# Antibody Fv variants against a Methylobacterium TonB family protein

Target, a TonB family protein from Methylobacterium (possibly one domain of it): MRAWLSDLVTRIDAADRAQRGSGTARGGGTVLVHVQIGPDGAVQSAEIEQSSGSPKLDQRALRALQGISPTSAPPPALLSGDGIVDLSIPVELGH

Starting Fv, numbered sequentially along each chain: VH: EVQLLESGGDLIQPGGSLRLSCAASGVTLSNYGMSWVRQAPGKGLEWVSIILKSGSKSYADSVKGRFTISRDNSKNTLYLQMHSLRAEDTAVYYCARFPPRDDEDVWGKGTTVTVSS VL: DIVMTQSPSFLSASVGDRVTITCRASQGVILGIAWYQQKPGKAPKLLIQAGDKLNSGVPSRFSGSGSGTEFTLTISSLQPEDFATYYCQQGFIRPWTFGQGTKVEIK

Predicted structure:
Amino acid sequence: MRAWLSDLVTRIDAADRAQRGSGTARGGGTVLVHVQIGPDGAVQSAEIEQSSGSPKLDQRALRALQGISPTSAPPPALLSGDGIVDLSIPVELGH
Amino acid sequence: EVQLLESGGDLIQPGGSLRLSCAASGVTLSNYGMSWVRQAPGKGLEWVSIILKSGSKSYADSVKGRFTISRDNSKNTLYLQMHSLRAEDTAVYYCARFPPRDDEDVWGKGTTVTVSS
Amino acid sequence: DIVMTQSPSFLSASVGDRVTITCRASQGVILGIAWYQQKPGKAPKLLIQAGDKLNSGVPSRFSGSGSGTEFTLTISSLQPEDFATYYCQQGFIRPWTFGQGTKVEIK
């Protein structure tokens, strides 16, 4: 479980970095995102659960989630009755 | 200053219906996930429902099919339409920006719903 | 659903005491939990988020620790204003759930 979640967070950060390129970002913040991941590890949906207060940061978080490659198969303990992982993830952006 | 003010709580018989309102000032509700959280007398807190920025809605199983969350962006107001009320729905109902994001914690004062025969 | 179980349910303490409240999740909450304080007739107030992150304006005598399924709220030196009920809360998997509460009373 922990390793799978850590991999997911790493993939989100990598996707955000790749979309920004190199360099220091200003006006960072945290966006709470509702993410649904299928049994194949693919992101099926992402939507803002709590806005950062900035539409640009919110969109950046959503783009990062849309840009990740599928994870490994999720741990069975995270699957709902529908076979979907349904998470609320704080995405920290900036630096 | 951000303020949330709930209203519409009442005494009602089982099977009845109520509509709760949450008027907001100092914050644009449509920018955030907004929740109803309730607390039965002498009991703990229970999340009831959320409406997201996108308009997507979610409900606790205990209220699914009976309660409907909504908002009116022109009035900056959140609603909870309750039908088929039961004694176990008796609680103080809070409007909140919940779940929390970092240092942002905004709750209303609550409105009391009592379901009694 | 993730069941959050607090221990103890009641705690009798004196001003100046070190108070420890434990919260156990029925499954892992790797992203941490929140702690709330609630006084009678008032809405809950967020103290700690992400397991150990103090909310703005919360006194430094409050601290959170733990990971996985075991979490602790500590008040290093209890003050008169700290007599309240404390709730842990997970925001990781829907439905979001609270512990049953720990009431901290004056001894």
């Amino acid at each position: 479980m922990r390793a799978w979640l850590s991999d997911l967070v790493t993939r989100i950060d990598a996707a955000d970095r790749a979309q920004r390129g190199s360099g220091t970002a200003r006006g960072g913040g945290t966006v709470l995102v509702h993410v649904q991941i299928g049994p194949d590890g693919a992101v099926q949906s992402a939507e803002i659960e709590q806005s950062s207060g900035s539409p640009k940061l919110d969109q950046r978080a959503l783009r990062a989630l849309q840009g990740i490659s599928p994870t490994s198969a999720p741990p069975p303990a995270l699957l709902s009755g529908d076979g979907i992982v349904d998470l609320s993830i704080p995405v920290e952006l900036g630096h | 200053e951000v303020q949330l003010l709930e209203s519409g709580g009442d005494l009602i018989q089982p099977g009845g219906s109520l509509r709760l309102s949450c008027a907001a000032s100092g914050v644009t509700l449509s920018n955030y996930g907004m929740s109803w959280v309730r607390q039965a007398p002498g009991k703990g807190l229970e999340w009831v429902s959320i409406i997201l920025k996108s308009g997507s809605k979610s409900y606790a199983d205990s209220v699914k099919g009976r309660f409907t969350i909504s908002r009116d962006n022109s009035k900056n107001t959140l609603y909870l339409q309750m039908h088929s009320l039961r004694a176990e729905d008796t609680a103080v109902y809070y409007c909140a920006r919940f779940p929390p994001r970092d240092d942002e914690d905004v709750w209303g004062k609550g409105t009391t719903v009592t379901v009694s025969s | 659903d993730i069941v959050m179980t607090q221990s103890p349910s009641f705690l009798s303490a004196s001003v100046g005491d070190r108070v420890t409240i434990t919260c156990r999740a029925s499954q892992g909450v790797i992203l941490g939990i929140a702690w709330y304080q609630q006084k009678p007739g008032k809405a809950p107030k967020l103290l700690i988020q992400a397991g150990d992150k103090l909310n703005s304006g919360v006194p430094s005598r409050f601290s959170g620790s733990g990971s996985g399924t075991e979490f602790t709220l500590t008040i290093s030196s209890l003050q008169p204003e700290d007599f309240a009920t404390y709730y842990c809360q997970q925001g990781f998997i829907r439905p979001w759930t609270f512990g049953q509460g720990t009431k901290v009373e004056i001894k």

All structures and outcomes here come from computation, and none has been measured experimentally.

## 1. Heavy-chain S56T + light-chain L31K

By the model, this variant is more likely to bind than the start. In CDR-H2, Thr56 keeps the serine's hydrogen bond to target Glu47 and adds packing against it. In CDR-L1, Leu31 only grazes the target, whereas Lys31 lies against target Pro90 and forms a salt bridge with Glu92. A long, positively charged side chain plausibly suits that spot, though either change could explain the gain. Elsewhere, heavy-chain Lys53 loses its salt bridge to target Asp58. Both changes enter the running best.

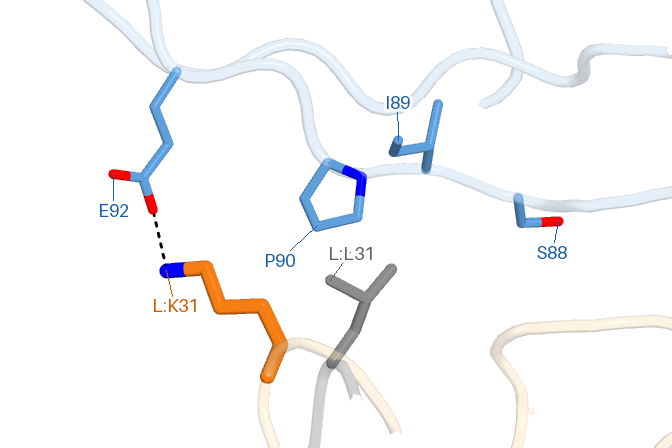
Light-chain L31K beside target Ser88, Ile89, Pro90 and Glu92, with the old side chain gray, the new one orange and the target blue. In every panel, a dashed line is a polar contact in that particular model; the text counts only contacts that most of the models share.

## 2. Light-chain K31S + R94K

The model finds this pair much less likely to bind than the running best and cannot place it reliably. Serine is too short and uncharged to reproduce Lys31's salt bridge. In CDR-L3, Arg94 normally pairs with target Glu49 and Asp86, rests against His34 and hydrogen-bonds to Ser88. Lysine keeps the charge but not the broad guanidinium group, so both sites may be weakened.

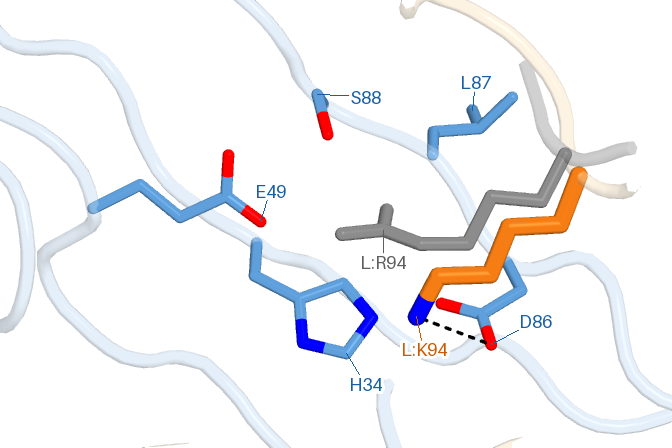
Light-chain R94K with target His34, Glu49, Asp86, Leu87 and Ser88.

## 3. Heavy-chain P100F + R101L

Binding becomes far less likely in the model. In CDR-H3, Pro100 has no lasting contact, and Phe100 only brushes target Gln50 and Ser51. Arg101 in the running best touches target Leu32, pairs with Glu49 and hydrogen-bonds to Gln50 and Ser88, while Leu101 just sits against Thr30. The lost polar contacts are a plausible cause.

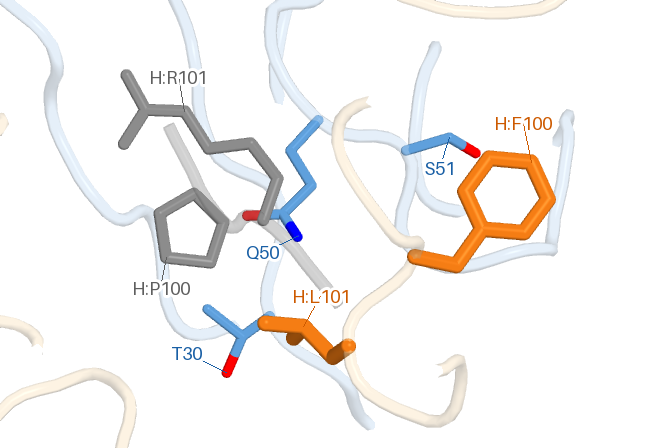
Heavy-chain P100F + R101L near target Thr30, Gln50 and Ser51, with the old binder overlaid on the new pose.

## 4. Heavy-chain R101S + light-chain G91Q

This variant is predicted to be less likely to bind. The pose shifts, and Ser101 trades the arginine's contacts for hydrogen bonds to the backbone of target Ser51 and Ser52. Gln91 in CDR-L3, like the glycine before it, hardly reaches the target. Heavy-chain Phe98 gains packing, but light-chain Arg94 loses its backbone bond and packing with target Asp86, which may contribute to the decline.

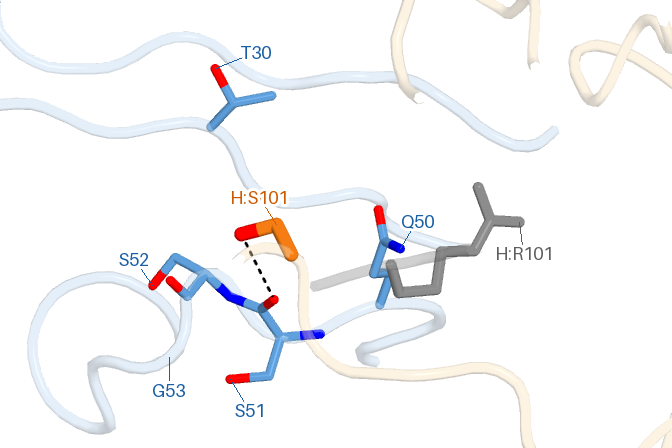
Heavy-chain R101S near target Thr30, Gln50, Ser51 and Ser52, with the old binder overlaid on the new pose.

## 5. Heavy-chain R101Q + light-chain R94H

The modelled chance of binding drops sharply, and no dependable pose emerges. Both arginines form salt bridges with target Glu49 in the running best. Glutamine is neutral and histidine mostly so, which probably leaves this acidic patch short of partners.

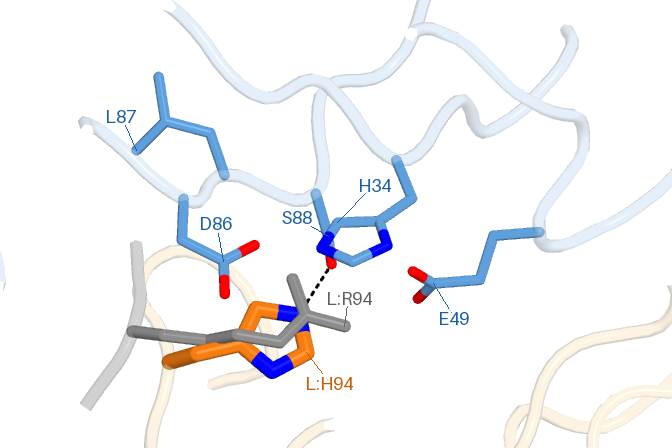
Light-chain R94H with target His34, Glu49, Asp86 and Ser88.

## 6. Light-chain G91F + R94F

With these changes the Fv is much less likely to bind, by the model, and its placement is uncertain. Phe94 cannot supply the arginine's salt bridges. Phe91 puts a large ring where glycine just skims target Ser88, and may crowd the loop.

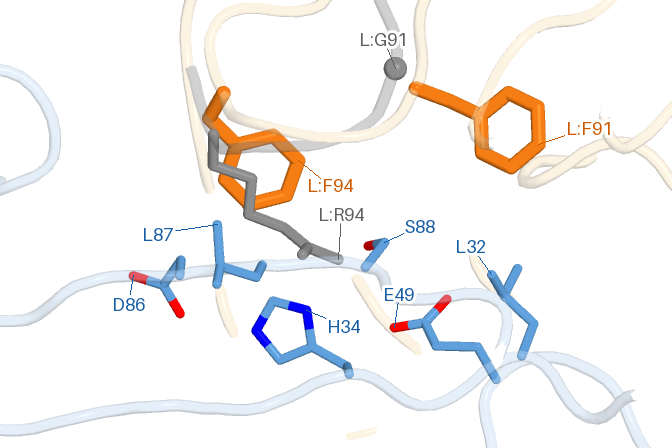
Light-chain G91F + R94F with target Leu32, His34, Glu49, Asp86 and Ser88.

## 7. Light-chain F92H + I93S

The model rates binding as far less likely and settles on no clear arrangement. In the running best, Phe92 touches target Leu5 and bonds backbone to backbone with Ser88, while Ile93 rests against target Leu78 and Leu87. Smaller, more polar side chains in this part of CDR-L3 presumably cover those leucines poorly.

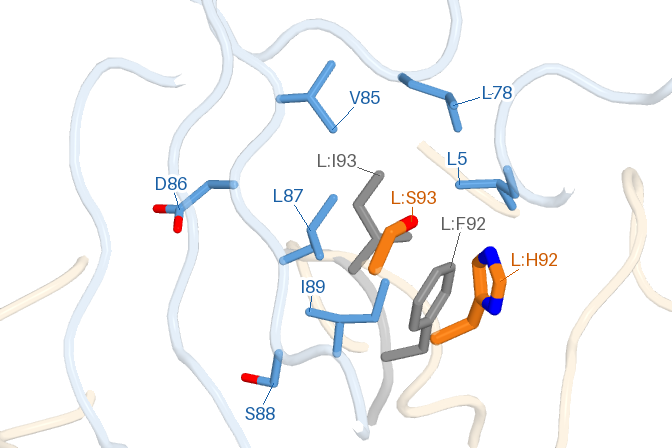
Light-chain F92H + I93S overlaid on the earlier pose, near target Leu5, Leu78, Leu87 and Ser88.

## 8. Heavy-chain S54R + light-chain G91S

This combination is much less likely to bind in the prediction, which yields no trustworthy pose. Ser54 in CDR-H2 hydrogen-bonds to target Glu47. Arginine complements that charge but may be too long for the site. Ser91 also removes glycine's backbone freedom, so the cause is unresolved.

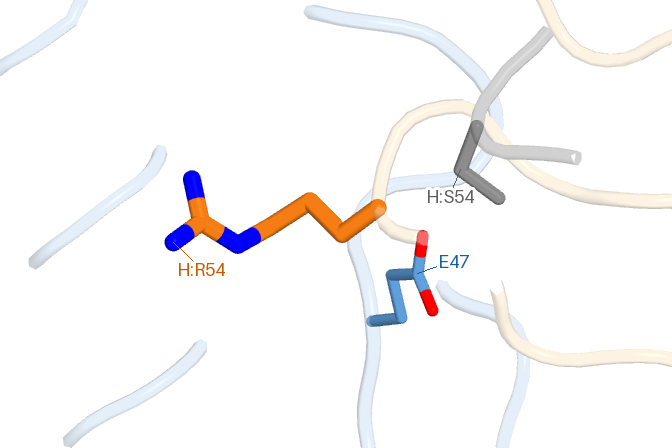
Heavy-chain S54R beside target Glu47.

## 9. Heavy-chain L52I + light-chain R94Y

A steep fall in the likelihood of binding is predicted, with the complex poorly defined. Leu52 in CDR-H2 lies against target His34 and Glu49, and isoleucine branches closer to the backbone. Tyr94 can hydrogen-bond but has no positive charge for target Glu49 and Asp86, probably the greater disturbance.

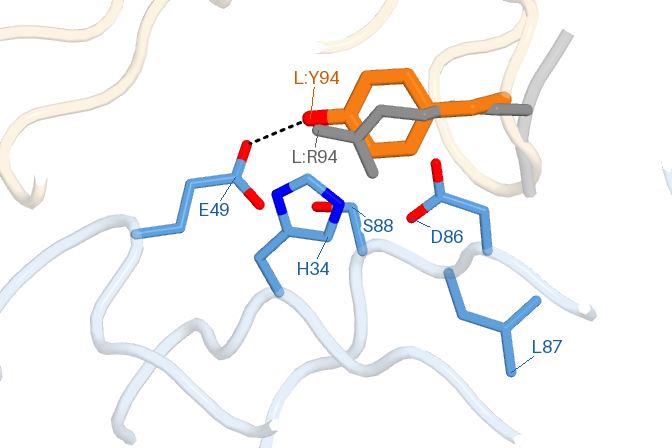
Light-chain R94Y with target His34, Glu49, Asp86 and Ser88.

## 10. Heavy-chain S54R + light-chain R94N

By the model, this variant is far less likely to bind, and it docks in no convincing way. Asn94 is short and neutral, while Arg54 displaces the serine that bonds to target Glu47. Adding a positive charge in CDR-H2 apparently does not make up for removing one from CDR-L3.

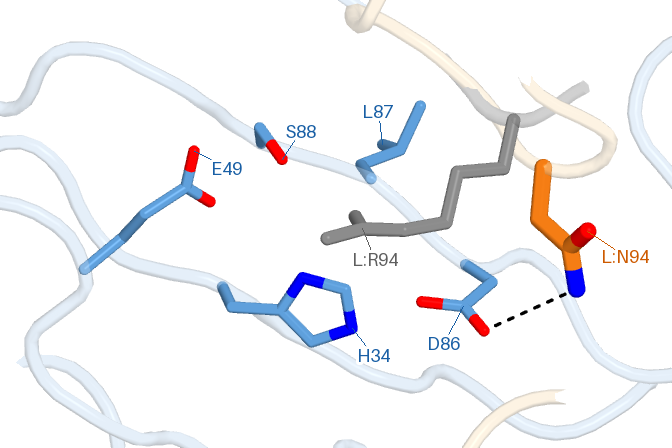
Light-chain R94N with target His34, Glu49, Asp86 and Ser88.

## 11. Light-chain I30W + R94K

The pair is computed to be less likely to bind. In CDR-L1, Ile30 touches target Leu5, whereas Trp30 spreads over target Val9, Ile12, Asp13, Ile89 and Pro90. Lys94 retains the salt bridges and the Ser88 hydrogen bond but loses contact with target His34. Heavy-chain Arg101 also leaves target Leu32. The wider tryptophan footprint brings no net gain, and the milder loss than in variant 2 could reflect either Trp30 or the retained Lys31.

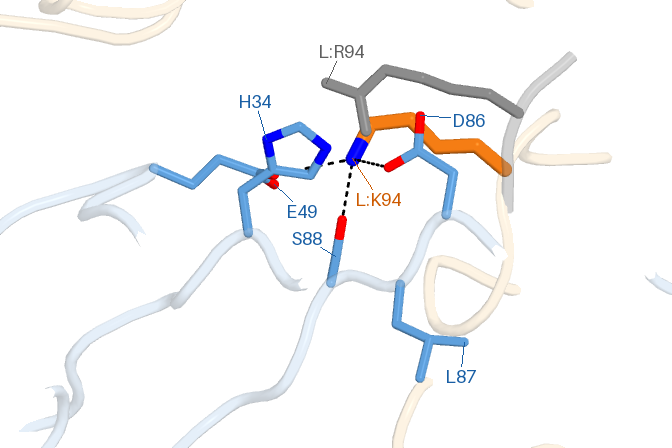
Light-chain R94K with target His34, Glu49, Asp86 and Ser88.

## 12. Heavy-chain L52Q + light-chain F92Y

Here the model finds binding more likely. Gln52 stays against target His34 and, unlike leucine, hydrogen-bonds to it and to Glu47. Tyr92 keeps the backbone bond with target Ser88, while its packing moves from Leu5 to Leu32 and Ser88. Light-chain Arg94 also gains a hydrogen bond to target His34. Added polar contacts and a preserved aromatic ring may both help, and this variant becomes the running best.

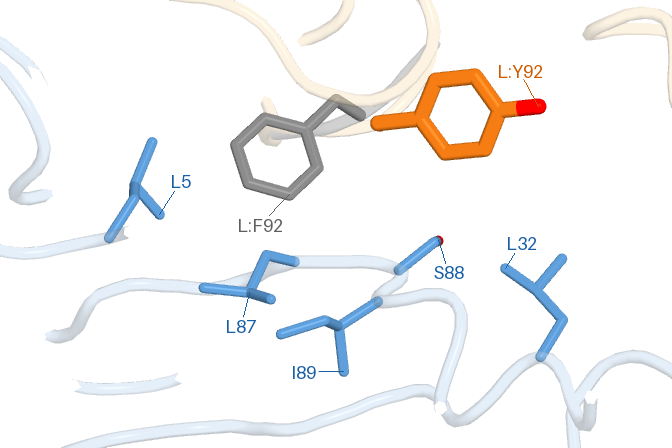
Light-chain F92Y among target Leu5, Leu32, Leu87, Ser88 and Ile89.

## 13. Heavy-chain R101E + light-chain I30T

Against the new running best, this variant is predicted to be much less likely to bind, and its pose is unresolved. Glu101 reverses the charge that pairs with target Glu49, inviting repulsion. Thr30 offers less hydrophobic surface than Ile30, which now touches target Pro90.

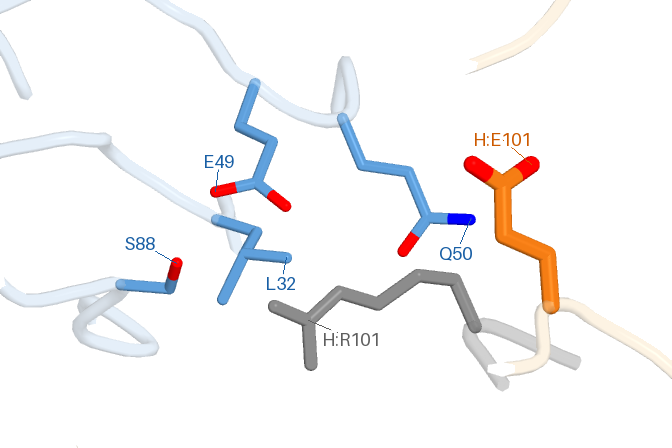
Heavy-chain R101E overlaid on the earlier pose, near target Leu32, Glu49, Gln50 and Ser88.

## 14. Heavy-chain S58G + light-chain Y92R

Binding is far less likely by the model, which gives no reliable complex. Ser58 in CDR-H2 is only in glancing contact with target His34 and Asp86, although glycine could loosen the backbone. Arg92 replaces an aromatic ring with a charge beside target Leu32, probably a poor match.

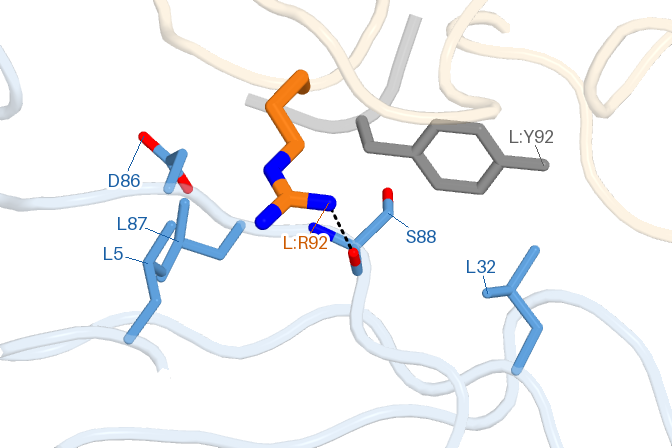
Light-chain Y92R among target Leu5, Leu32, Asp86, Leu87 and Ser88.

## 15. Heavy-chain R101L + light-chain R94N

The prediction makes this Fv much less likely to bind and leaves its position in doubt. Neither leucine nor asparagine can replace the arginines' salt bridges to target Glu49. As in variant 5, the combined loss of charge is a likely explanation.

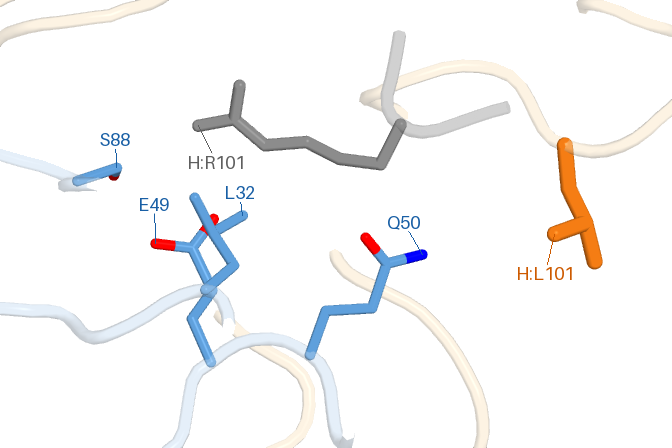
Heavy-chain R101L overlaid on the earlier pose, near target Leu32, Glu49, Gln50 and Ser88.

## 16. Heavy-chain Q52L + P100F

This pair makes the Fv more likely to bind, according to the model. Leu52 returns, exchanging glutamine's hydrogen bonds for packing against target His34 and Glu49. Where proline makes no stable contact, Phe100 covers target Thr30, Val31, Leu32 and Gln50.

The pose shifts: heavy-chain Ser58 bonds to target Asp86, and light-chain Ile2 and Ile30 reach target Leu78 and Val9, respectively. Heavy-chain Arg101 gives up target Leu32 and its Glu49 salt bridge. The ring's packing plausibly drives the gain, but it scarcely engages in variant 3, so its value seems to depend on context. Both changes are carried forward.

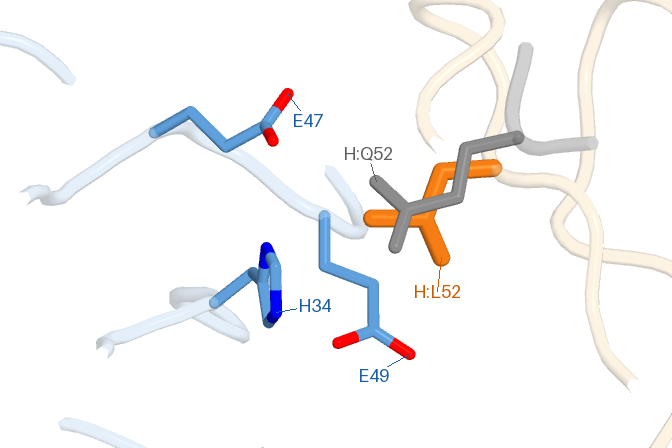
Heavy-chain Q52L with target His34, Glu47 and Glu49.

## 17. Light-chain Q27R + R94V

The model judges this variant far less likely to bind and cannot position it with confidence. Arg27 brings a charge to CDR-L1 where glutamine rests against target Leu78. Val94 cannot reproduce the arginine's salt bridges or side-chain hydrogen bonds, which probably matters more.

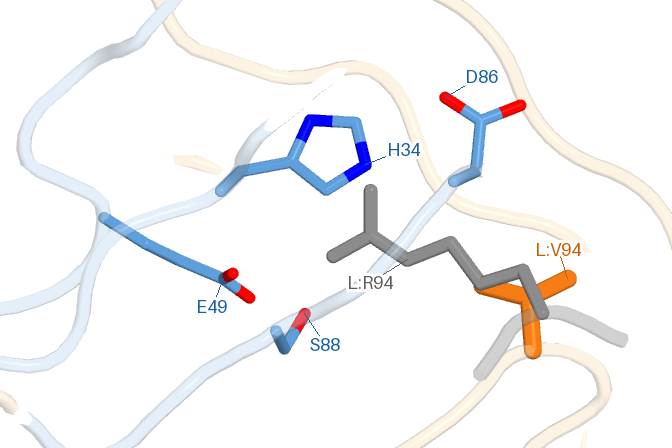
Light-chain R94V with target His34, Glu49, Asp86 and Ser88.

## The best design and what the target wants

Variant 16 is the best overall, with a confidently modelled interface and a far higher predicted likelihood of binding than the start. It carries heavy-chain S56T + P100F and light-chain L31K + F92Y.

Final sequence: VH: EVQLLESGGDLIQPGGSLRLSCAASGVTLSNYGMSWVRQAPGKGLEWVSIILKSGTKSYADSVKGRFTISRDNSKNTLYLQMHSLRAEDTAVYYCARFPFRDDEDVWGKGTTVTVSS VL: DIVMTQSPSFLSASVGDRVTITCRASQGVIKGIAWYQQKPGKAPKLLIQAGDKLNSGVPSRFSGSGSGTEFTLTISSLQPEDFATYYCQQGYIRPWTFGQGTKVEIK

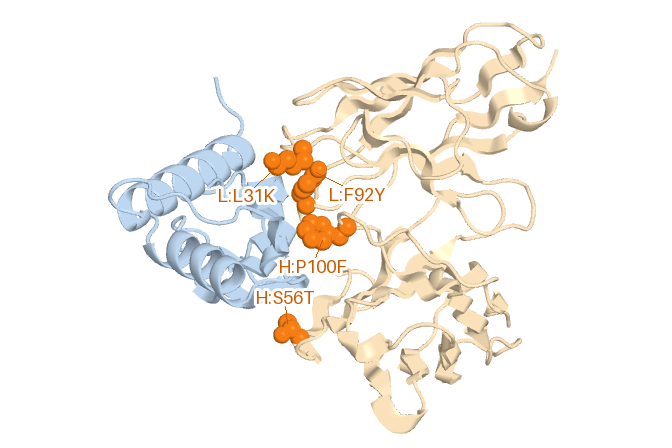
The final complex, with the target pale blue, the binder pale orange and side chains that differ from the start as orange spheres.

Because every variant pairs changes, individual preferences are inferences. The predictions favor a CDR-L3 that bonds backbone to backbone with the target strand at Asp86 and Ser88. Light-chain Arg94 appears central, pairing with target Glu49 and Asp86, and every variant replacing it fares worse, even with lysine. Beside it, an aromatic residue at 92 and a hydrophobic one at 93 cover target Leu5, Pro90, Leu78, Val85 and Leu87. In CDR-L1, Ile30 meets the target helix at Leu5 and Val9, and Lys31 pairs with target Glu92.

On the heavy chain, the predictions favor small hydroxyl side chains at 54, 56 and 58 for target Glu47 and Asp86, and Phe100 against the target strand at Thr30 to Leu32. Position 52 accommodates leucine or glutamine. Arg101 is best retained, since no variant replacing it improves, although its final contact with target Thr30 alone does not explain why.

The predictions argue against removing positive charge near the target's acidic residues, making light-chain 92 and 93 small or charged, and placing arginine at heavy-chain 54 or any of the tested side chains at light-chain Gly91.